A surface rich in arginine and lysine, with exposed leucine and tryptophan among them, sets a binder two tasks at once: it must accommodate positive charge and cover greasy side chains. Our example is a site formed by loops and helices on a DUF488 domain-containing protein from the Terrabacteria group. All structures and binding effects here are computed, not measured.

Target sequence: MPIRMKRIYEEKTVDGVRILVDRLWPRGISKENAALDFWPKELTPSTELRKAYHEEVLSYEEFQSSYWEELKRIPLQEDLMEKWRGLLKEKDLILLSSVKDLEKSHVPVLKRFLEMRLGETQKD

Starting minibinder, 66 residues: QQEQDELEEERWLRAVEDALLEVADRLEAQGATDDEQYEVLHALNKPVEPELRRRRAAARARRGLQ

Co-folded model of the target and the binder:
């Protein structure tokens, strides 16, 4: 059951559930071209946390930990999680972001969180 | 030099992003739907690329005059 990360500017070559995980709509992309299935703005980092990371008040490790704590506190919609579990039976979930460096962004943290919530991760 | 111009461009783009985030947060607080937020933010973002091109051209001209 793959949850994948992609930059939204990459070519749409694989069919999957397209989920924008940025707070802002990406520059230069229309709704038609984005072809999004979901825009879960509530799952993105708070404005305060985003600013602290941008201003280098936080290391990436500190940002990851703080964002994980934010995600745990969100009153999650069980209907959304059930819907995404159902969709994963047929298609990948594709987490889309406009950030330049996905590996140093919020997206890996969100991916890991969703893997846990959707029941994909085995834990010791 | 070119390195300083790149840092100034990054700071400007970050300032634009921060301003758009404030708009987005205010629209959300007012109960704006996703479609309403898209329309406003998409429209506000449209002039950013041509302004970025103008700034790059001005920076190149300053470097050529230095």
């Amino acid at each position: 059951m793959p949850i994948r990360m992609k930059r939204i500017y990459e070519e749409k070559t694989v069919d999957g559930v397209r989920i924008l995980v940025d707070r802002l709509w990406p520059r230069g992309i229309s709704k038609e071209n984005a072809a999004l299935d979901f825009w879960p703005k509530e799952l993105t980092p708070s404005t305060e946390l985003r600013k602290a990371y941008h201003e280098e008040v936080l290391s990436y490790e500190e940002f990851q930990s703080s964002y994980w704590e934010e995600l745990k506190r969100i009153p999650l919609q069980e209907d959304l999680m059930e819907k995404w579990r159902g969709l994963l039976k047929e298609k990948d979930l594709i987490l889309l972001s406009s950030v330049k460096d996905l590996e140093k962004s919020h997206v890996p943290v969100l991916k890991r969180f969703l893997e846990m919530r959707l029941g994909e991760t085995q834990k010791d | 030099q070119q390195e300083q111009d790149e840092l100034e461009e990054e700071r400007w783009l970050r300032a634009v992003e921060d301003a758009l985030l404030e708009v987005a947060d205010r629209l959300e607080a007012q109960g704006a739907t996703d479609d309403e937020q898209y329309e406003v933010l998409h429209a506000l973002n449209k002039p950013v690329e041509p302004e970025l091109r103008r700034r790059r051209a001005a920076a190149r001209a300053r470097r050529g005059l230095q």

The binder presents two helices. Helix 1 runs past target R23, L24, R50 and H54, while helix 2 meets the target's stretch from R23 to K31, along with its W39 and K41. Each design is made from the incumbent, the best design so far. Target residues are labelled as such; all others belong to the binder.

We begin with R11E and R14F in helix 1. R11 has no stable partner, and R14 rests on target H54. According to the prediction, this variant binds better than the start, so it becomes the incumbent. E11 hydrogen-bonds to target H54, and F14 lies across target R50, K51 and H54. Better packing and less positive charge may both contribute.

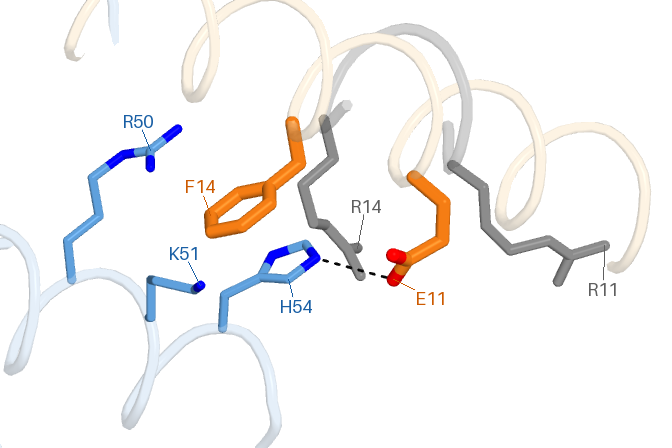
R11E and R14F beside target R50, K51 and H54, with old side chains gray, new ones orange and target residues blue. Dashes in these pictures mark polar contacts in a single prediction; the text goes by what most predictions agree on, which may be fewer bonds.

Next come E11K, L20I, D34N and Y38V. E11 bonds to target H54, L20 touches target L24, and D34 pairs with target K41. Y38, in helix 2, covers target W25, S30 and K31 and bonds to that lysine's backbone. Per the model, the set probably impairs recognition severely. I20 keeps its contact, but both hydrogen bonds and the salt bridge disappear. Valine plausibly lacks the reach to replace tyrosine.

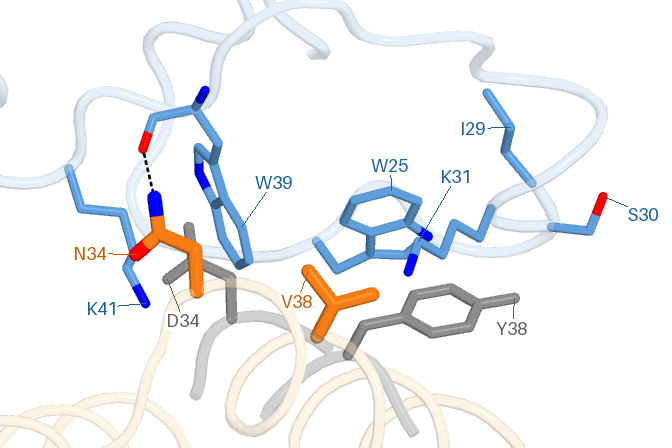
Y38V and D34N among target W25, S30, K31, W39 and K41.

Now consider A19K and D25E in helix 1. A19 makes no lasting contact, while D25 forms a salt bridge with target R23. In the model, this variant seems to bind more strongly, and both substitutions are kept. K19 stays free, E25 hydrogen-bonds to target T47 instead, and N45 gains a bond to the backbone of target W25. Glutamate's extra length may help, though its effect is not isolated.

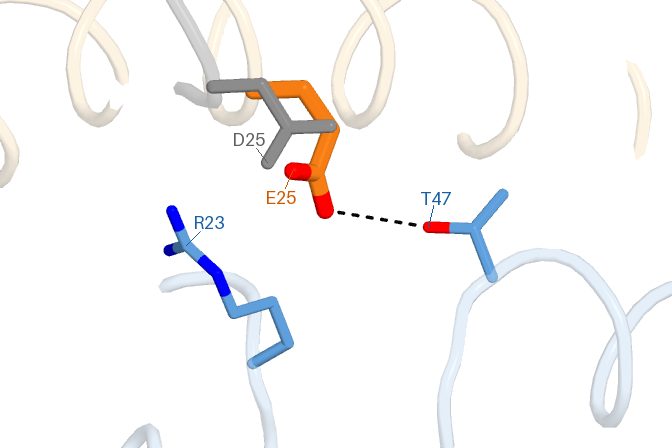
D25E beside target R23 and T47.

Another design combines E17Y, L20I, Y38V and N45I. E17 pairs with target R50 and, like L20, touches target L24; Y38 and N45 both bond to target backbone. Per the model, the combination probably lowers affinity sharply. No reliable binding arrangement emerges, so we can only suspect that too many polar anchors are removed.

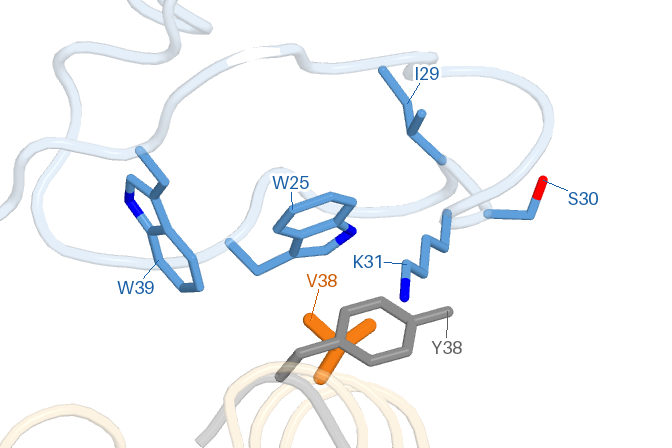
Y38V near target W25, S30, K31 and W39.

Take E11R, F14I, E22A and Q37M. E11 and F14 meet at target H54, E22 is unpartnered, and Q37 hydrogen-bonds to target R23. When these enter the incumbent, predicted binding declines. R11 disengages, I14 reaches only target H54, and M37 lies on target W39 and K41 without the hydrogen bond. Thinner contact at positions 11 and 14 is a likely cause.

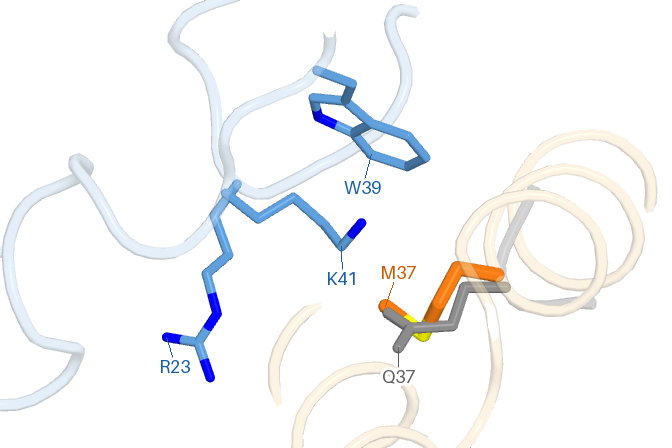
Q37M beside target R23, W39 and K41.

The next set is E11D, L13D, E17K and L52A. E11 bonds to target H54, E17 pairs with target R50, and both leucines graze target R27. According to the prediction, this variant binds far worse. D13 gains a salt bridge to target R27, but V48 and E49 lose that arginine, and D11 has no partner. K17 also puts positive charge where an acid met target R50, which is probably costly.

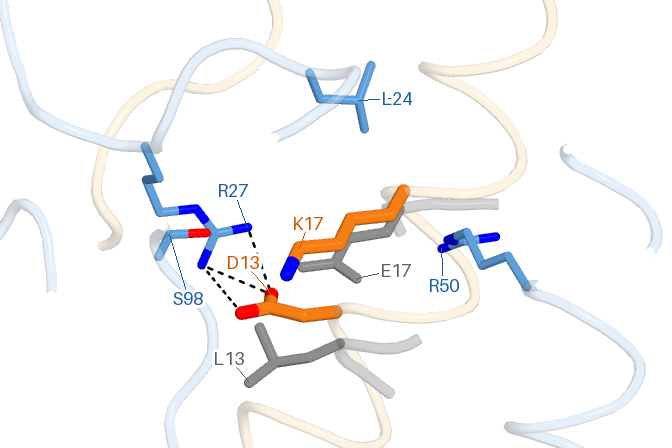
E17K and L13D near target L24, R27 and R50.

L21R and A24Q alter helix 1 where L21 sits against target R23, L24 and R50, and the backbone of A24 bonds to target R23. Per the model, the pair probably leaves recognition intact, and the incumbent stays. R21 hydrogen-bonds to target T47 and Q24 to target R23. These gains may be offset by repulsion from target R50 and by contacts lost at Q37 and L41.

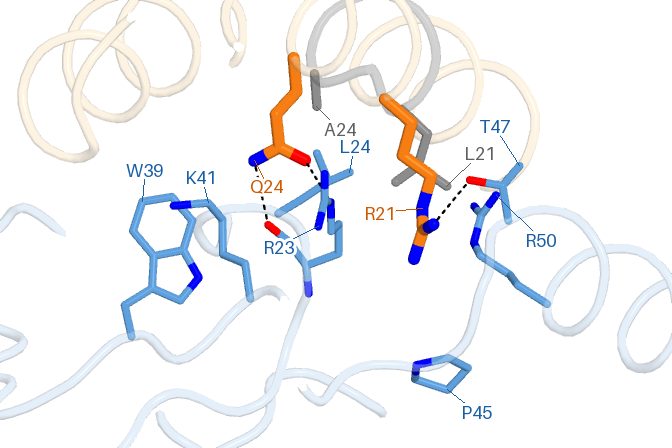
L21R and A24Q among target R23, L24, T47 and R50.

E10D, Q30A, E39R and P50V change two residues in each helix, none in steady contact with the target. The variant seems, by computation, to bind much more strongly, and it becomes the incumbent. D10 pairs with target K100, E17 adds a salt bridge to target R27, and H42 bonds to the backbone of target I29, although D18 and E49 lose salt bridges. Removing proline may let helix 2 settle better, but no single substitution can claim the gain.

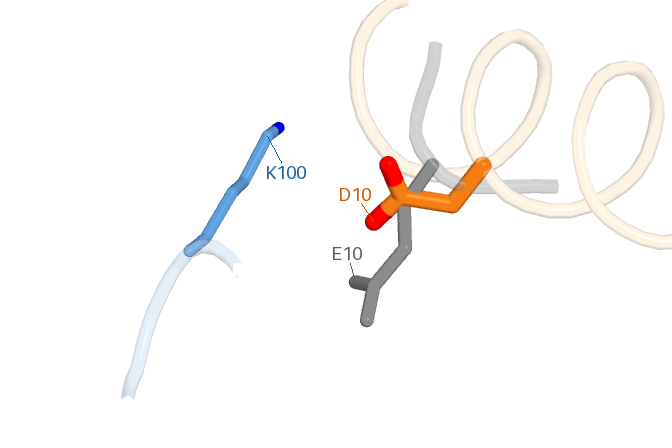
E10D beside target K100.

Turn to L13W, F14T, E28Q and Y38E. L13 and E28 only brush the target, whereas F14 covers target R50, K51 and H54, and Y38 covers target W25, S30 and K31. Per the model, these changes probably reduce affinity greatly. The binder shifts, with E38 pairing with target R23 and K41, W13 resting on target R27, and T14 scarcely engaged. New salt bridges apparently cannot make up for the two aromatic patches.

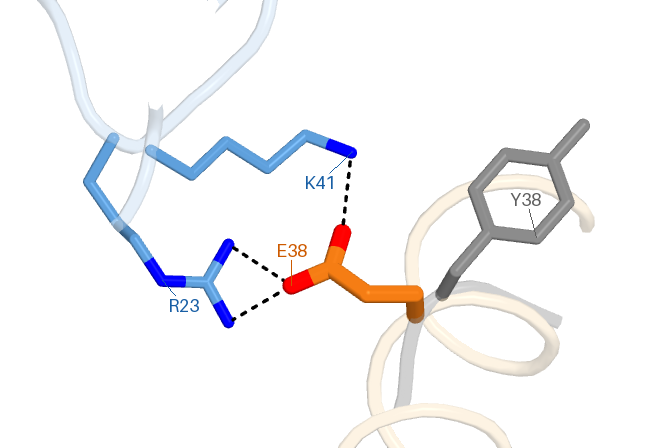
Y38E with target R23 and K41, the old binder overlaid on the new pose.

F14N and E28A replace that same phenylalanine and a glutamate at the fringe of target R23 and K41. With both introduced, modelled binding declines. N14 hardly reaches target H54, and L41 loses target W39. A small polar side chain probably cannot cover the surface that the ring does.

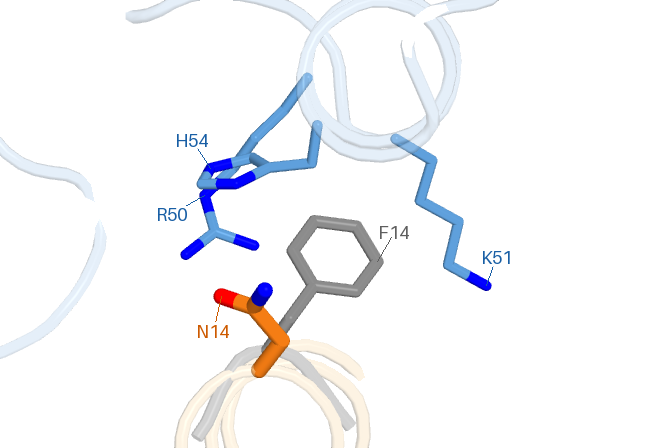
F14N beside target R50, K51 and H54.

In helix 2, Q37M and E49I replace residues that hydrogen-bond to target R23 and the backbone of target G28, respectively. According to the prediction, the variant binds no differently from the incumbent, which is retained. Both bonds vanish, yet M37 still lies on target W39 and K41, and I49 on target R27. Packing may suffice here, perhaps helped by a new salt bridge from E28 to target R23.

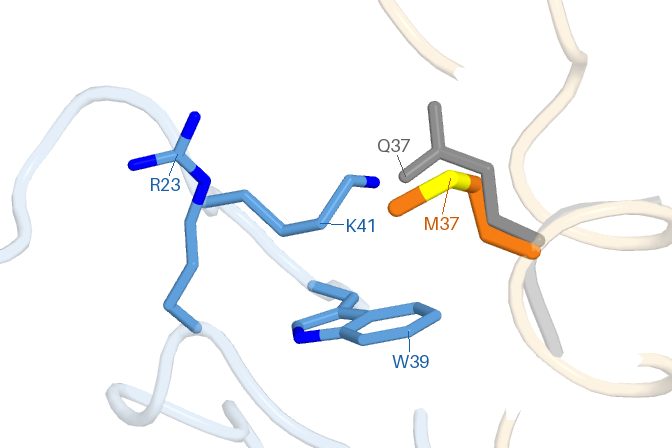
Q37M among target R23, W39 and K41.

F14T and L21E change two hydrophobic neighbours of target R50. Per the model, they probably impair recognition. E21 forms salt bridges with target R23 and R50, but E17 loses target R50, and A24 and Q37 lose their bonds to target R23. The new acid may simply displace existing partners, while T14 keeps only target H54.

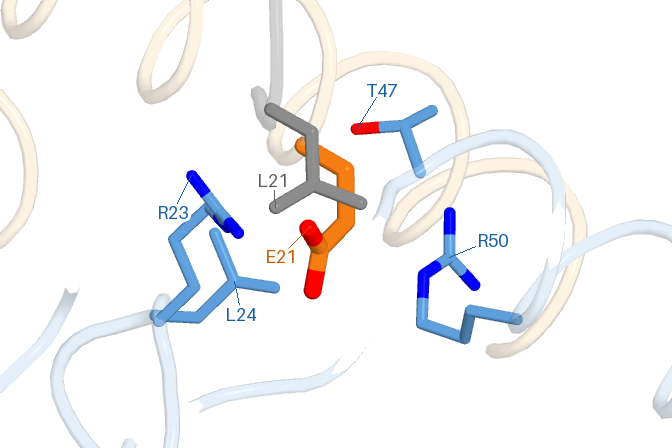
L21E beside target R23, L24, T47 and R50.

Consider L13R and L41R. L13 skims target R27, and L41 nestles against target L24 and W39. The modelled variant appears to bind far less strongly. R13 approaches the like charge of target R27, and R41 trades its hydrophobic contacts for target W25, bonding to its backbone. Repulsion and a charge within a greasy patch are both plausible penalties.

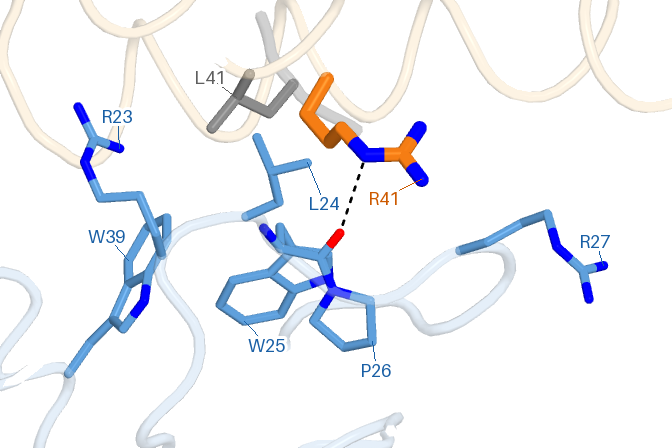
L41R among target L24, W25, R27 and W39.

E28K and Y38Q replace the acid near target R23 and K41 and the tyrosine on target W25, S30 and K31. Per the model, the pair probably lowers affinity substantially. Q38 touches only target W39, K28 has no partner, and D35 loses its salt bridge to target K31. Glutamine can hydrogen-bond, but presumably cannot reproduce the broad face of a ring.

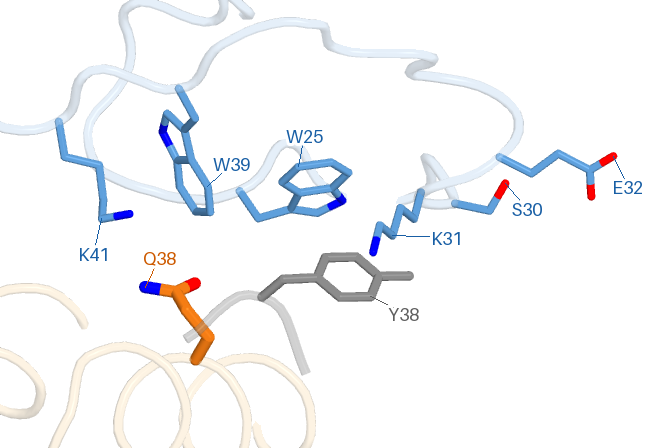
Y38Q near target W25, S30, K31 and W39.

Next are D10S and L21I. D10 pairs with target K100, and L21 contacts target R23, L24 and R50. When these are introduced, predicted binding holds steady, and the incumbent stands. S10 gives up the salt bridge, while I21 retains target L24 and R50. This suggests that the bridge is dispensable and that a similar hydrophobic residue serves at position 21.

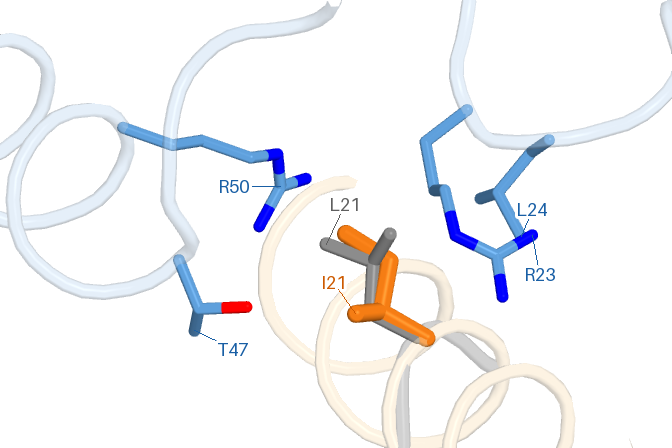
L21I beside target R23, L24, T47 and R50.

Now take E9M, D10P, E25R and L41Y. E9 and D10 lie by target K100, E25 now only grazes target R23, and L41 sits on target L24 and W39. According to the prediction, the variant binds much worse. Y41 keeps those contacts and adds target W25, but M9 and P10 are disengaged and H42 loses its bond to target I29. A helical proline, the loss of three acids, or tyrosine's bulk could each be responsible.

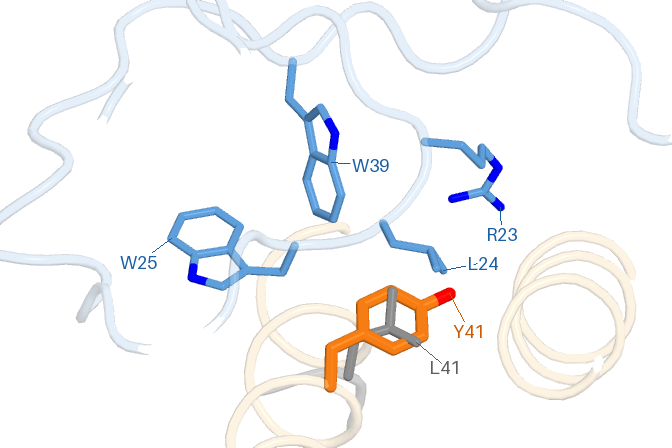
L41Y among target R23, L24, W25 and W39.

Q37G and N45L both fall in helix 2. Q37 contacts target R23, W39 and K41, while N45 bonds to the backbone of target W25 and leans on target R27. Per the model, the pair probably weakens recognition drastically. The binder cannot be placed with confidence, so contacts offer no explanation. Glycine may loosen the helix, and leucine's side chain cannot hydrogen-bond.

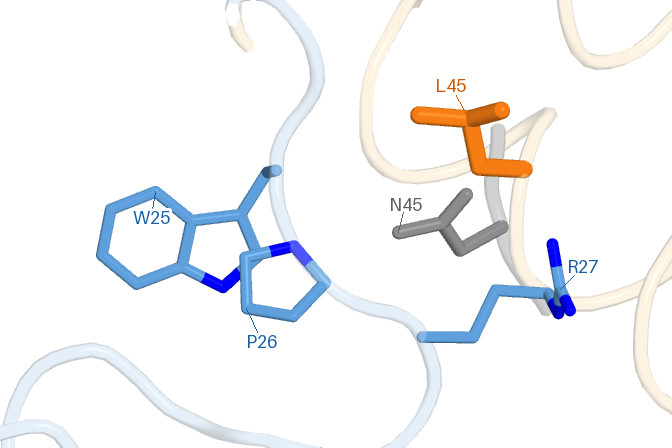
N45L by target W25, P26 and R27, the variant overlaid on the earlier design's pose.

The best design overall carries E10D, R11E, R14F, A19K, D25E, Q30A, E39R and P50V. It is predicted to bind far better than the start, with a confidently modelled interface.

Final sequence: QQEQDELEEDEWLFAVEDKLLEVAERLEAAGATDDEQYRVLHALNKPVEVELRRRRAAARARRGLQ

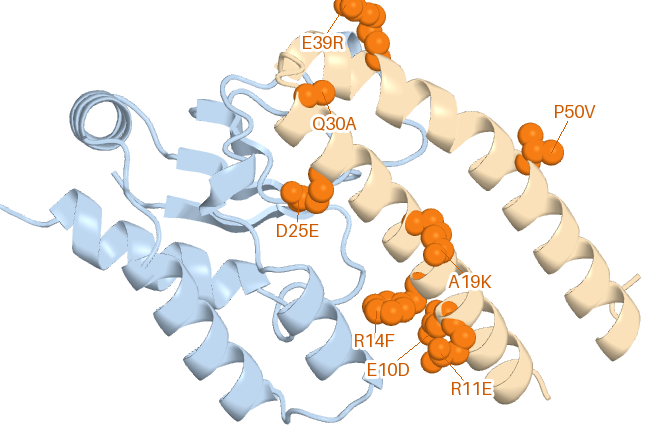
The whole final complex, with the target pale blue, the binder pale orange and side chains that differ from the start as orange spheres.

What does this target want? Since substitutions always come in groups, each positional lesson is an inference. The predictions favor two aromatic anchors: F14 against target R50, K51 and H54, and Y38 against target W25, S30 and K31. Every design that gives up either fares worse. Between them, they favor aliphatic residues at 20, 21 and 41 around target L24. The preferred polar support comes from acids at 11, 17, 34 and 35, facing target H54 and nearby arginines and lysines, and from H42 and N45 bonding to the target's loop backbone.

Positions 10, 21, 24, 37 and 49 appear to tolerate some change. The predictions argue against positive charge at 11, 13, 17 or 41, hydrophobic replacements for N45, and proline or glycine within the contacting helices. Above all, they favor keeping the aromatic packing over trading it for additional salt bridges.